# Fitting a helical minibinder to the chaperone Skp

The target is Skp, a periplasmic chaperone for outer membrane proteins, from Litoreibacter: MVSRRALSACMVALCAATPIVAQSIQPSPVLTLDQDRVYAASAFGKRVQEDLQKQSADLSQENRKIEAALEEEERRLTVEREGMSAEEFQKLAVDFDERVTGIRRAQAAKTESIRRQAEAERVRFFEAAFPVLLELVEETGAVAILNNSAVIFSVRQIDITDAAIERIDAAIGASPRPVDPGPLPLPRPNPEGAETIDDTDDSSTDN

The starting binder, 69 residues long: SMAERIEELMRNLMEFMQQLRQQLEELMQQPDDDDGEDEREFLIQQLQQNISALQQQLQMLQKPLAKAQ

A model of the two together, with the target as the first chain:
Amino acid sequence: MVSRRALSACMVALCAATPIVAQSIQPSPVLTLDQDRVYAASAFGKRVQEDLQKQSADLSQENRKIEAALEEEERRLTVEREGMSAEEFQKLAVDFDERVTGIRRAQAAKTESIRRQAEAERVRFFEAAFPVLLELVEETGAVAILNNSAVIFSVRQIDITDAAIERIDAAIGASPRPVDPGPLPLPRPNPEGAETIDDTDDSSTDN
Amino acid sequence: SMAERIEELMRNLMEFMQQLRQQLEELMQQPDDDDGEDEREFLIQQLQQNISALQQQLQMLQKPLAKAQ
Repeated sequence: MVSRRALSACMVALCAATPIVAQSIQPSPVLTLDQDRVYAASAFGKRVQEDLQKQSADLSQENRKIEAALEEEERRLTVEREGMSAEEFQKLAVDFDERVTGIRRAQAAKTESIRRQAEAERVRFFEAAFPVLLELVEETGAVAILNNSAVIFSVRQIDITDAAIERIDAAIGASPRPVDPGPLPLPRPNPEGAETIDDTDDSSTDN
Repeated sequence: SMAERIEELMRNLMEFMQQLRQQLEELMQQPDDDDGEDEREFLIQQLQQNISALQQQLQMLQKPLAKAQ
């Protein structure tokens, strides 16, 4: 095999060109972005933060009212115990405990719904911001945008965090609010619910 | 089109990743005997991390591409 490529004159020319080409190629630039800061400082992200804080505060107030009502009912049962047989009290205590469990499960689901909304809004933001980020990539000749936590040694890097905030705000602003989160979906018996975002989770959380 | 722009970005990204893989292979194949041993191992680790991050970026582009098509 080797013996048969003894076309030495051509090989010499090819060898000289090949090493030079491989050695002279430099990587294109990479952009870096602080994703958390871009989101938090954007008009969109600030609007979302305000909406979620209000929902959390409203839920906290609701929880305080519920706890006060449950404490009053428990106190009432304690007083009424002296006028009951042990069997009569046992039934009321079990019924109360079942109601408390149901209420606490419902309130936990509302807390989880707020968390899911926060994640969905972040995904929506970066989906809407993608065309702006693509423009920044094209203008700089970069090949990628990485989170600031990623470090590429020996590659020129340009931090576009501030520029991205300005351009994204100009392009999408705070955006109209999406529809309020509806009532919490009733749990389904399915393992997909283990992932936070189902069908659109192959939305692959944009980075 | 948006799809064509994303496809071009993905092509450029793949070419860059291939260049990094070649650098990684060259570092791994060249045992050296000098004061650079610890730095060589650091560079290898960094290149591996960089290639992994870029692979993840490439995967993330699949969804915008599918949506643009």

The site on Skp is largely hydrophobic. A helix presents Phe130, Pro131 and Leu134, flanked by the acidic Glu127 and Glu138. Beside it lie strand residues Val30 and Ala144 to Leu146, and loop residues including Val143, Ile152, Phe153 and Val155. The binder covers this surface with two helices.

Every structure and outcome here comes from computer prediction, and none has been tested experimentally. Each mutant is compared with the parent sequence, the best design up to that point.

## 1. Positions 5 and 50

With asparagine in place of Arg5 and phenylalanine in place of Asn50, the binder is predicted to bind far more weakly, and no reliable pose emerges. In the parent, Arg5 lies against Skp's Leu134 and forms a salt bridge with its Glu138, while Asn50 rests on its Ile152. A short, neutral asparagine cannot replace that bridge, and phenylalanine may crowd the loop. Either could explain the loss.

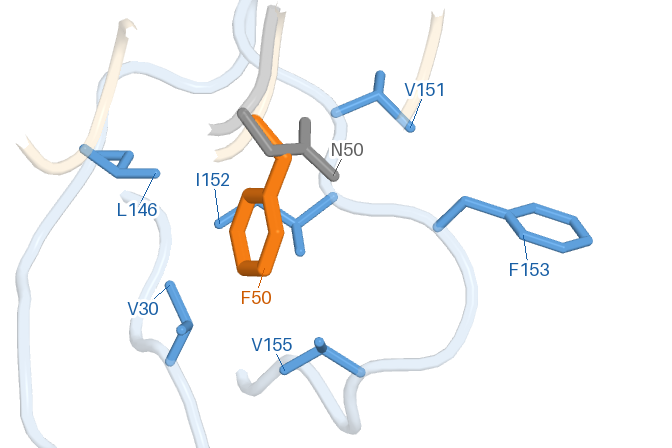
Phenylalanine in place of Asn50, overlaid on the parent's pose near Skp's Leu146, Ile152 and Val155, with the old side chain gray, the new one orange and target residues blue. Dashes in these pictures mark polar contacts in a single prediction; the description keeps to bonds found in a majority of the models.

## 2. Positions 53 and 57

Lysine in place of Ala53 and valine in place of Gln57 are predicted to be harmless, but bring no gain. Ala53 only grazes Skp's Leu146, and the lysine brushes its Ser149 and Ala150 instead. Valine, like the glutamine, barely reaches the target strand. The pose moves without either new side chain gaining a firm hold, and the parent stays.

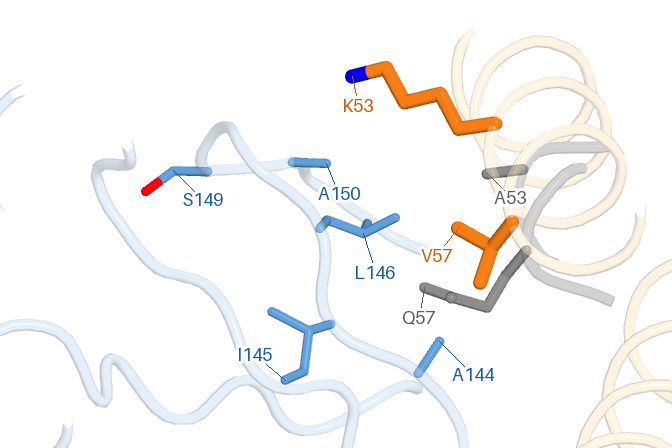
Valine in place of Gln57 and lysine in place of Ala53, with Skp's Ala144 to Leu146, Ser149 and Ala150.

## 3. Positions 6 and 63

Asparagine in place of Ile6, together with tyrosine in place of Lys63, gives a large predicted loss and leaves the pose uncertain. The parent's Ile6 sits against Skp's Phe130, and its Lys63 pairs with Skp's Glu127. Putting a polar amide against the ring and removing the positive charge could each be costly.

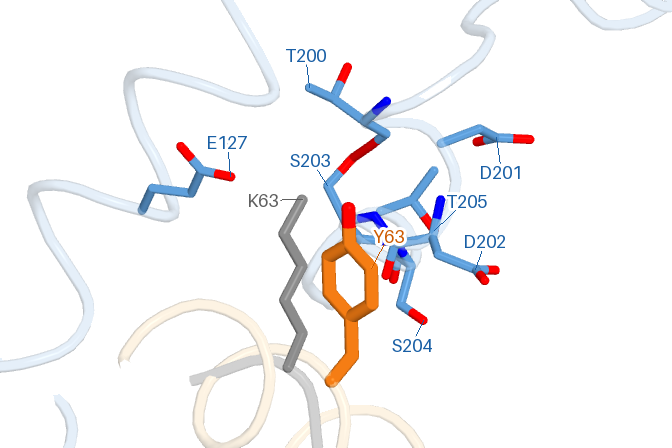
Tyrosine in place of Lys63, overlaid on the parent's pose, with Skp's Glu127 and Thr200 to Thr205.

## 4. Positions 53 and 63

Glycine in place of Ala53 and arginine in place of Lys63 are disfavored by the calculation. Neither keeps a stable contact with Skp, although the binder's Lys67 takes over the salt bridge to the target's Glu127. With that bridge replaced, the cost may lie partly in glycine, which gives up the light touch on Skp's Leu146 and tends to destabilize helices.

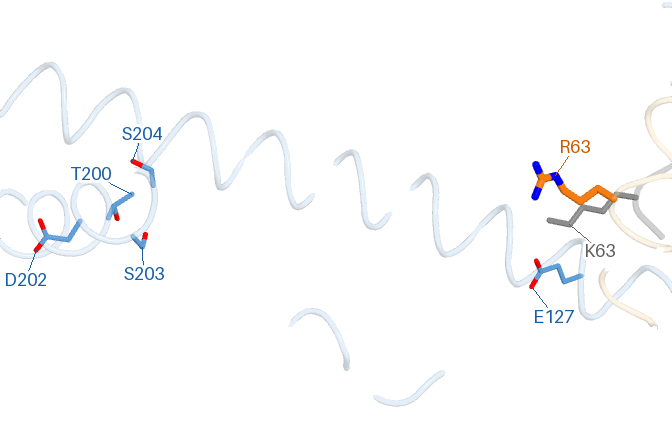
Arginine in place of Lys63, with Skp's Glu127, Thr200 and Asp202.

## 5. Positions 16 and 61

A mutant with leucine in place of Phe16 and isoleucine in place of Leu61 is predicted to bind more weakly. Phe16 covers Skp's Val30, Val143 and Val155, which the smaller leucine only skims. Isoleucine likewise loosens the contact with Skp's Phe130. The binder's Leu13 settles onto the target's Ala144, apparently too little compensation. Both swaps stay hydrophobic, so size and shape seem to matter.

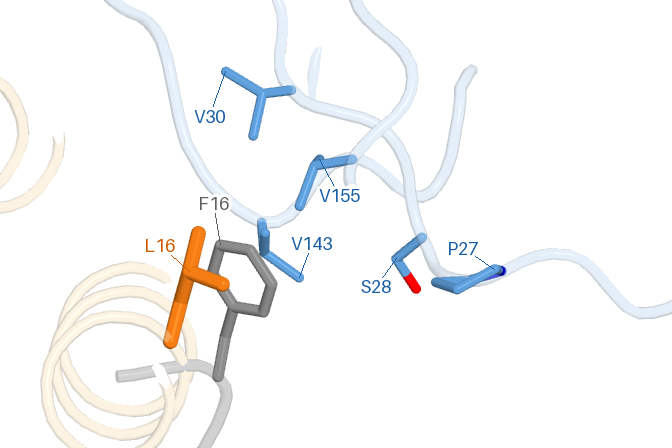
Leucine in place of Phe16, with Skp's Val30, Val143 and Val155.

## 6. Positions 9 and 13

Asparagine in place of Leu9 and tyrosine in place of Leu13 are predicted to be very harmful, with no trustworthy pose. Both leucines touch Skp only lightly, around its Val143, so their contacts hardly explain so large a loss. They may also support the binder's own fold, where a polar or bulkier residue could fit poorly.

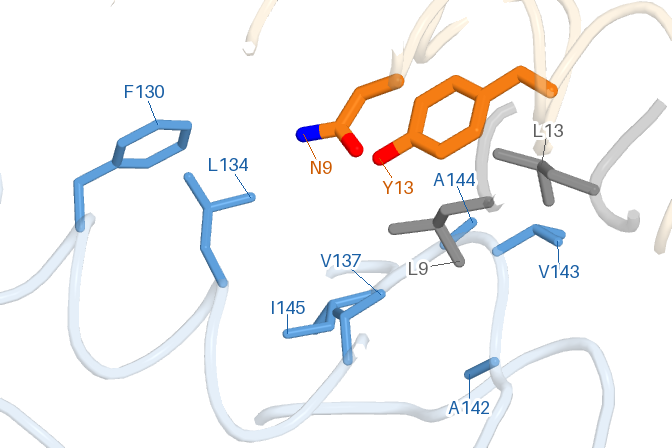
Tyrosine in place of Leu13 and asparagine in place of Leu9, with Skp's Leu134, Val137, Val143 and Ala144.

## 7. Positions 2, 9, 12 and 60

This mutant carries alanine in place of Met2, valine in place of Leu9, aspartate in place of Asn12 and phenylalanine in place of Met60. It is strongly disfavored and cannot be placed confidently on Skp. In the parent, Met2 rests on the target's Pro131, Leu9 and Asn12 graze its Val143, and Met60 makes no lasting contact. Shortening side chains and adding a charge along this hydrophobic face are plausible causes, but cannot be separated.

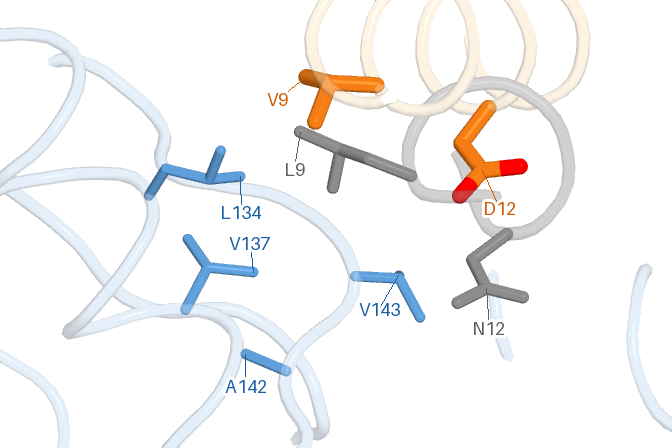
Valine in place of Leu9 and aspartate in place of Asn12, with Skp's Leu134, Val137 and Val143.

## 8. Positions 57 and 64

With tyrosine in place of Gln57 and lysine in place of Pro64, the binder is predicted to bind more tightly. Tyrosine lies against Skp's Ala144 and Ile145, which glutamine barely reached, and lysine keeps proline's contact with Skp's Phe130. As the pose shifts, the binder's Met2, Leu9 and Ala53 pack against the target's Leu134, Val137 and Leu146, respectively.

A broad ring may cover the strand better than glutamine or valine, and removing proline may steady the helix. The credit cannot be divided, and both mutations enter the parent sequence.

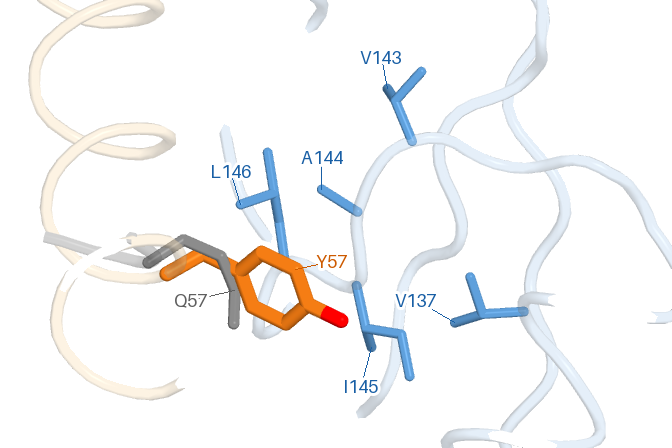
Tyrosine in place of Gln57, with the old binder overlaid on the new pose beside Skp's Val143 to Leu146.

## 9. Positions 12, 46, 50 and 54

Lysine in place of Asn12, glutamate in place of Gln46, leucine in place of Asn50 and methionine in place of Leu54 together give a predicted gain. Where Gln46 leaned on Skp's Phe153, glutamate hydrogen-bonds to that residue's backbone and to Skp's Ser154. Leucine gives up asparagine's hydrogen bond to the backbone of Skp's Val151, but packs against its Val155 as well as Ile152. This pairing plausibly suits a loop that offers both polar groups and hydrophobic side chains.

Lys12 still only brushes Skp's Val143, and Met54 touches its Leu146 more lightly than leucine did. In the shifted pose, the binder's Leu13 packs on the target's Val143, while its Leu43 leaves the target's Phe153. All four mutations are carried forward.

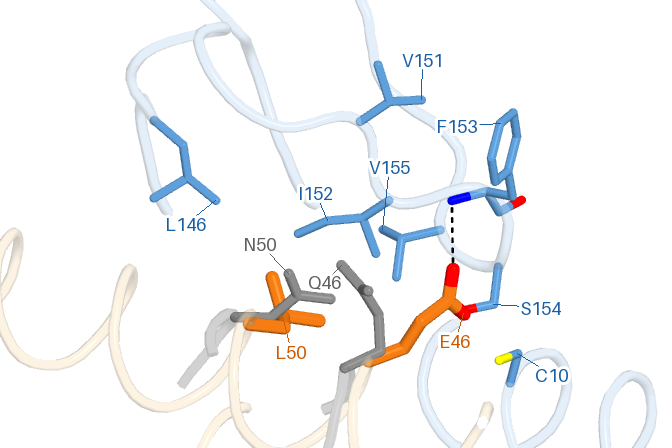
Leucine in place of Asn50 and glutamate in place of Gln46, with Skp's Val151 to Val155.

## 10. Positions 42, 50, 53 and 64

Tyrosine in place of Phe42, tryptophan in place of both Leu50 and Ala53, and asparagine in place of Lys64 are predicted to weaken binding greatly. Trp50 leaves Skp's Ile152 and Val155 for its Met11, Val30 and Leu146, and Trp53 also presses on that leucine. Tyr42 moves from Skp's Phe153 to its Arg4, while Asn64 stays on its Phe130. The pose changes, and the binder's Tyr57 loses the target's Ile145. The large rings may gain contacts at the expense of the overall fit.

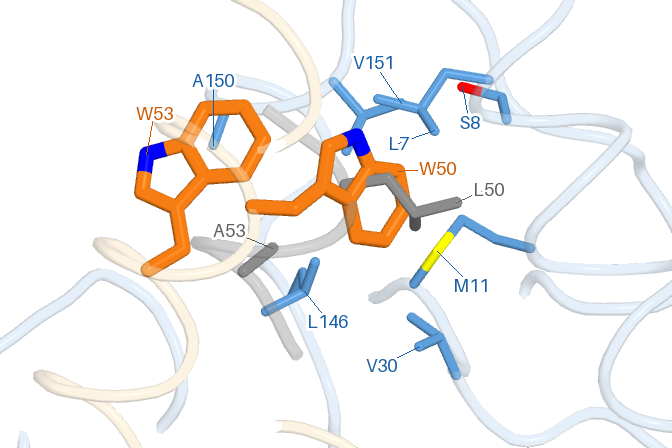
Tryptophan in place of Leu50 and Ala53, with Skp's Met11, Val30, Leu146 and Ala150.

## 11. Positions 16, 20, 57 and 67

Leucine in place of Phe16, glutamate in place of Leu20, lysine in place of Tyr57 and glutamate in place of Lys67 produce a large predicted loss, without a dependable pose. The mutant removes the rings that cover Skp's Pro29, Val143, Ala144 and Ile145. It also reverses the charge that pairs with Skp's Glu127, probably turning attraction into repulsion. Leu20 has no regular target contact to lose.

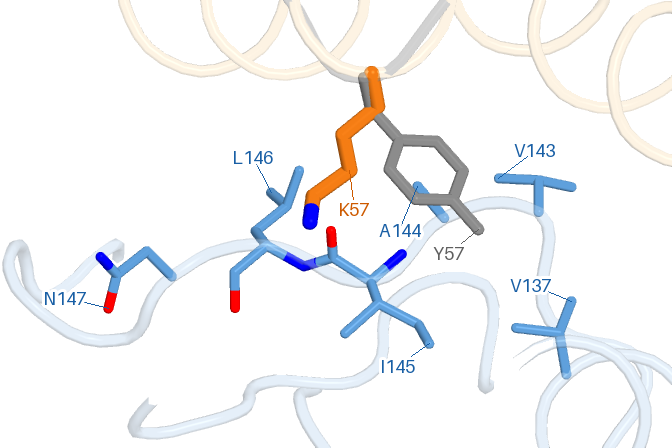
Lysine in place of Tyr57, overlaid on the parent's pose near Skp's Val143 to Asn147.

## 12. Positions 23, 39, 50 and 53

The calculation strongly disfavors leucine in place of Gln23, phenylalanine in place of Glu39, tyrosine in place of Leu50 and methionine in place of Ala53. Positions 23 and 39 stay clear of Skp, and Met53 keeps alanine's contact with its Leu146. In a shifted pose, Tyr50 abandons the target's Ile152 and Val155 for its Val30 and Leu146. Tryptophan behaved similarly, suggesting that a ring fits poorly in leucine's spot.

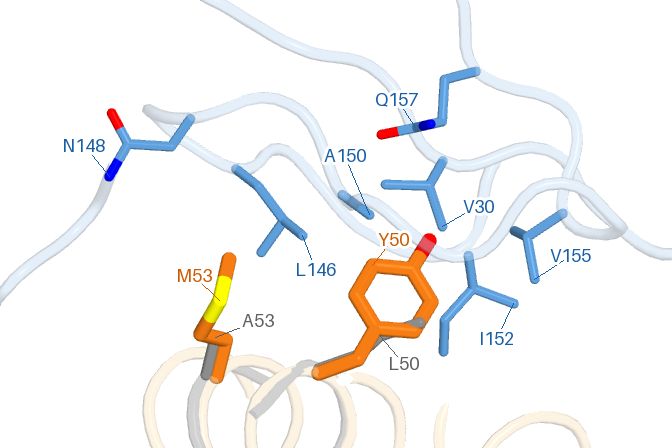
Tyrosine in place of Leu50 and methionine in place of Ala53, with the old binder overlaid on the new pose near Skp's Val30, Leu146, Ile152 and Val155.

## 13. Positions 49 and 53

With lysine in place of Gln49 and glycine in place of Ala53, predicted binding is much weaker. Unlike the glutamine, lysine engages Skp, hydrogen-bonding to the backbone of Ser149 and Val151 and lying along Ala150 to Ile152. Glycine, however, barely reaches the target's Leu146, and the pose moves. Losing alanine's methyl group and helix preference may outweigh the new contacts.

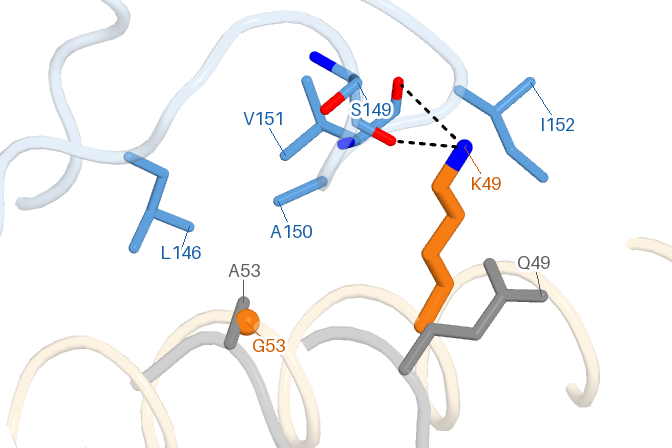
Lysine in place of Gln49 and glycine in place of Ala53, with Skp's Leu146 and Ser149 to Ile152.

## 14. Positions 27 and 46

Lysine in place of Leu27 and methionine in place of Glu46 are predicted to be harmful. Position 27 makes no consistent target contact either way. Methionine trades glutamate's hydrogen bonds to Skp's Phe153 and Ser154 for packing on its Cys10 and Ile152. The binder's Gln49, Met54 and Tyr57 also gain packing, so the loss suggests that those hydrogen bonds are worth more.

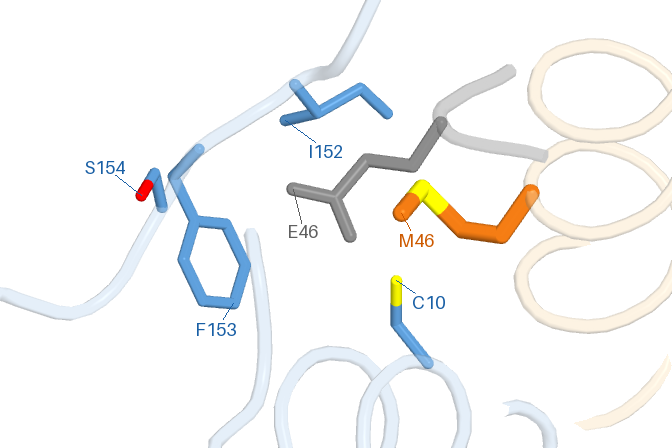
Methionine in place of Glu46, with Skp's Cys10 and Ile152 to Ser154.

## 15. Positions 8 and 49

Lysine in place of both Glu8 and Gln49 leaves predicted binding about the same, and the parent is kept. The pose shifts, but neither position holds on to Skp before or after. Lys49 is tolerated here, which points toward Gly53 as the problem in mutant 13, though the lysine's contacts differ between the two.

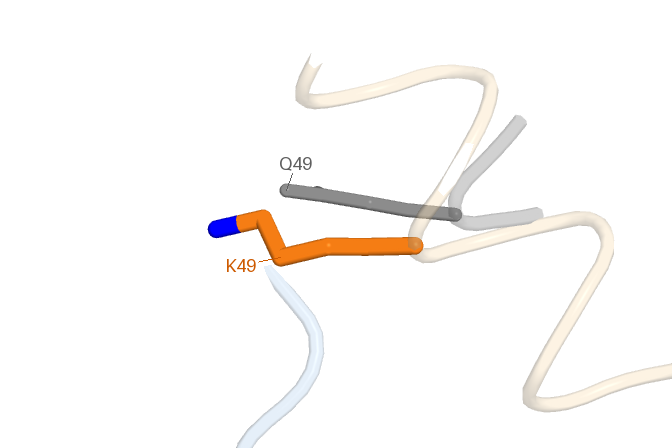
Lysine in place of Gln49, with no target residue close enough to draw.

## 16. Positions 35 and 45

Glutamate in place of Asp35 and alanine in place of Gln45 make no real difference to the prediction. Although the pose moves, neither the loop position 35 nor the helix position 45 makes lasting contact with Skp, consistent with the neutral result. The parent stays.

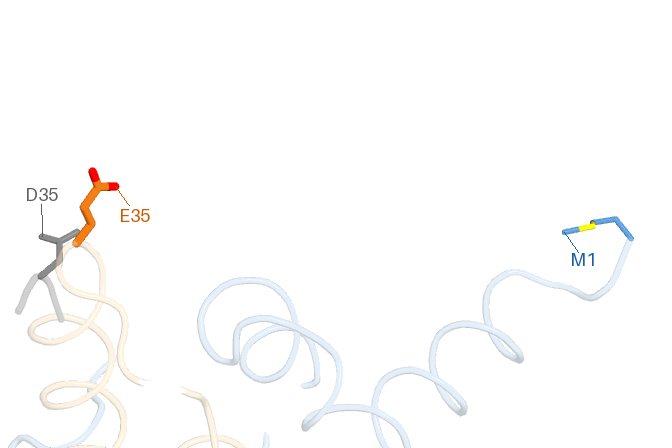
Glutamate in place of Asp35, with Skp's Met1.

## What Skp wants from a binder

The best design is mutant 9: SMAERIEELMRKLMEFMQQLRQQLEELMQQPDDDDGEDEREFLIQELQQLISAMQQYLQMLQKKLAKAQ

It differs from the start by Lys12, Glu46, Leu50, Met54, Tyr57 and Lys64, and is predicted to bind more tightly, with a confidently modelled interface.

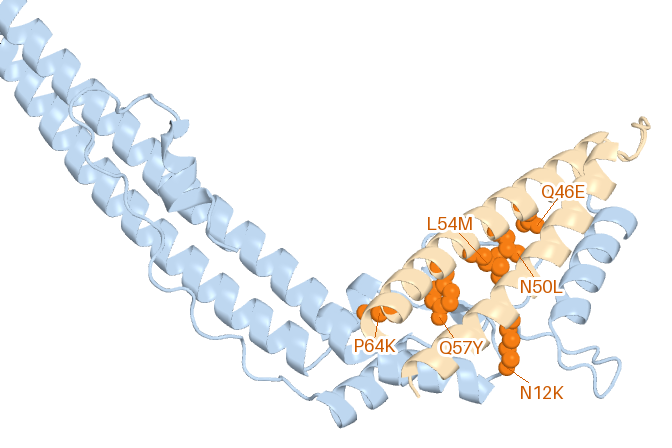
The final complex, with Skp pale blue, the binder pale orange and side chains that differ from the start as orange spheres.

Because mutations always came in groups, advice on single positions is an inference. The predictions favor hydrophobic cover for Skp's helix. The binder's Met2 and Leu9 meet the target's Pro131, Leu134 and Val137, while its Ile6, Met60, Leu61 and Lys64 surround the target's Phe130. Positive charges suit the flanks, with the binder's Arg5 facing Skp's Glu138 and its Lys67 facing Skp's Glu127.

Along the strand and loops, the predictions favor the binder's Leu13 and aromatic Phe16 over Skp's Val143, its Tyr57 against Skp's Ala144 and Ile145, and its small Ala53 on Skp's Leu146. Skp's loop from Ile152 to Val155 appears best served by a medium-sized aliphatic residue at binder position 50 and a hydrogen-bonding glutamate at 46.

The calculation disfavors mutants with aromatic rings at binder position 50, glycine at 53, smaller or polar replacements on the first helix's hydrophobic face, or lost positive charge opposite Skp's glutamates. Extra contacts alone do not bring a predicted gain, especially when they displace ones that already fit.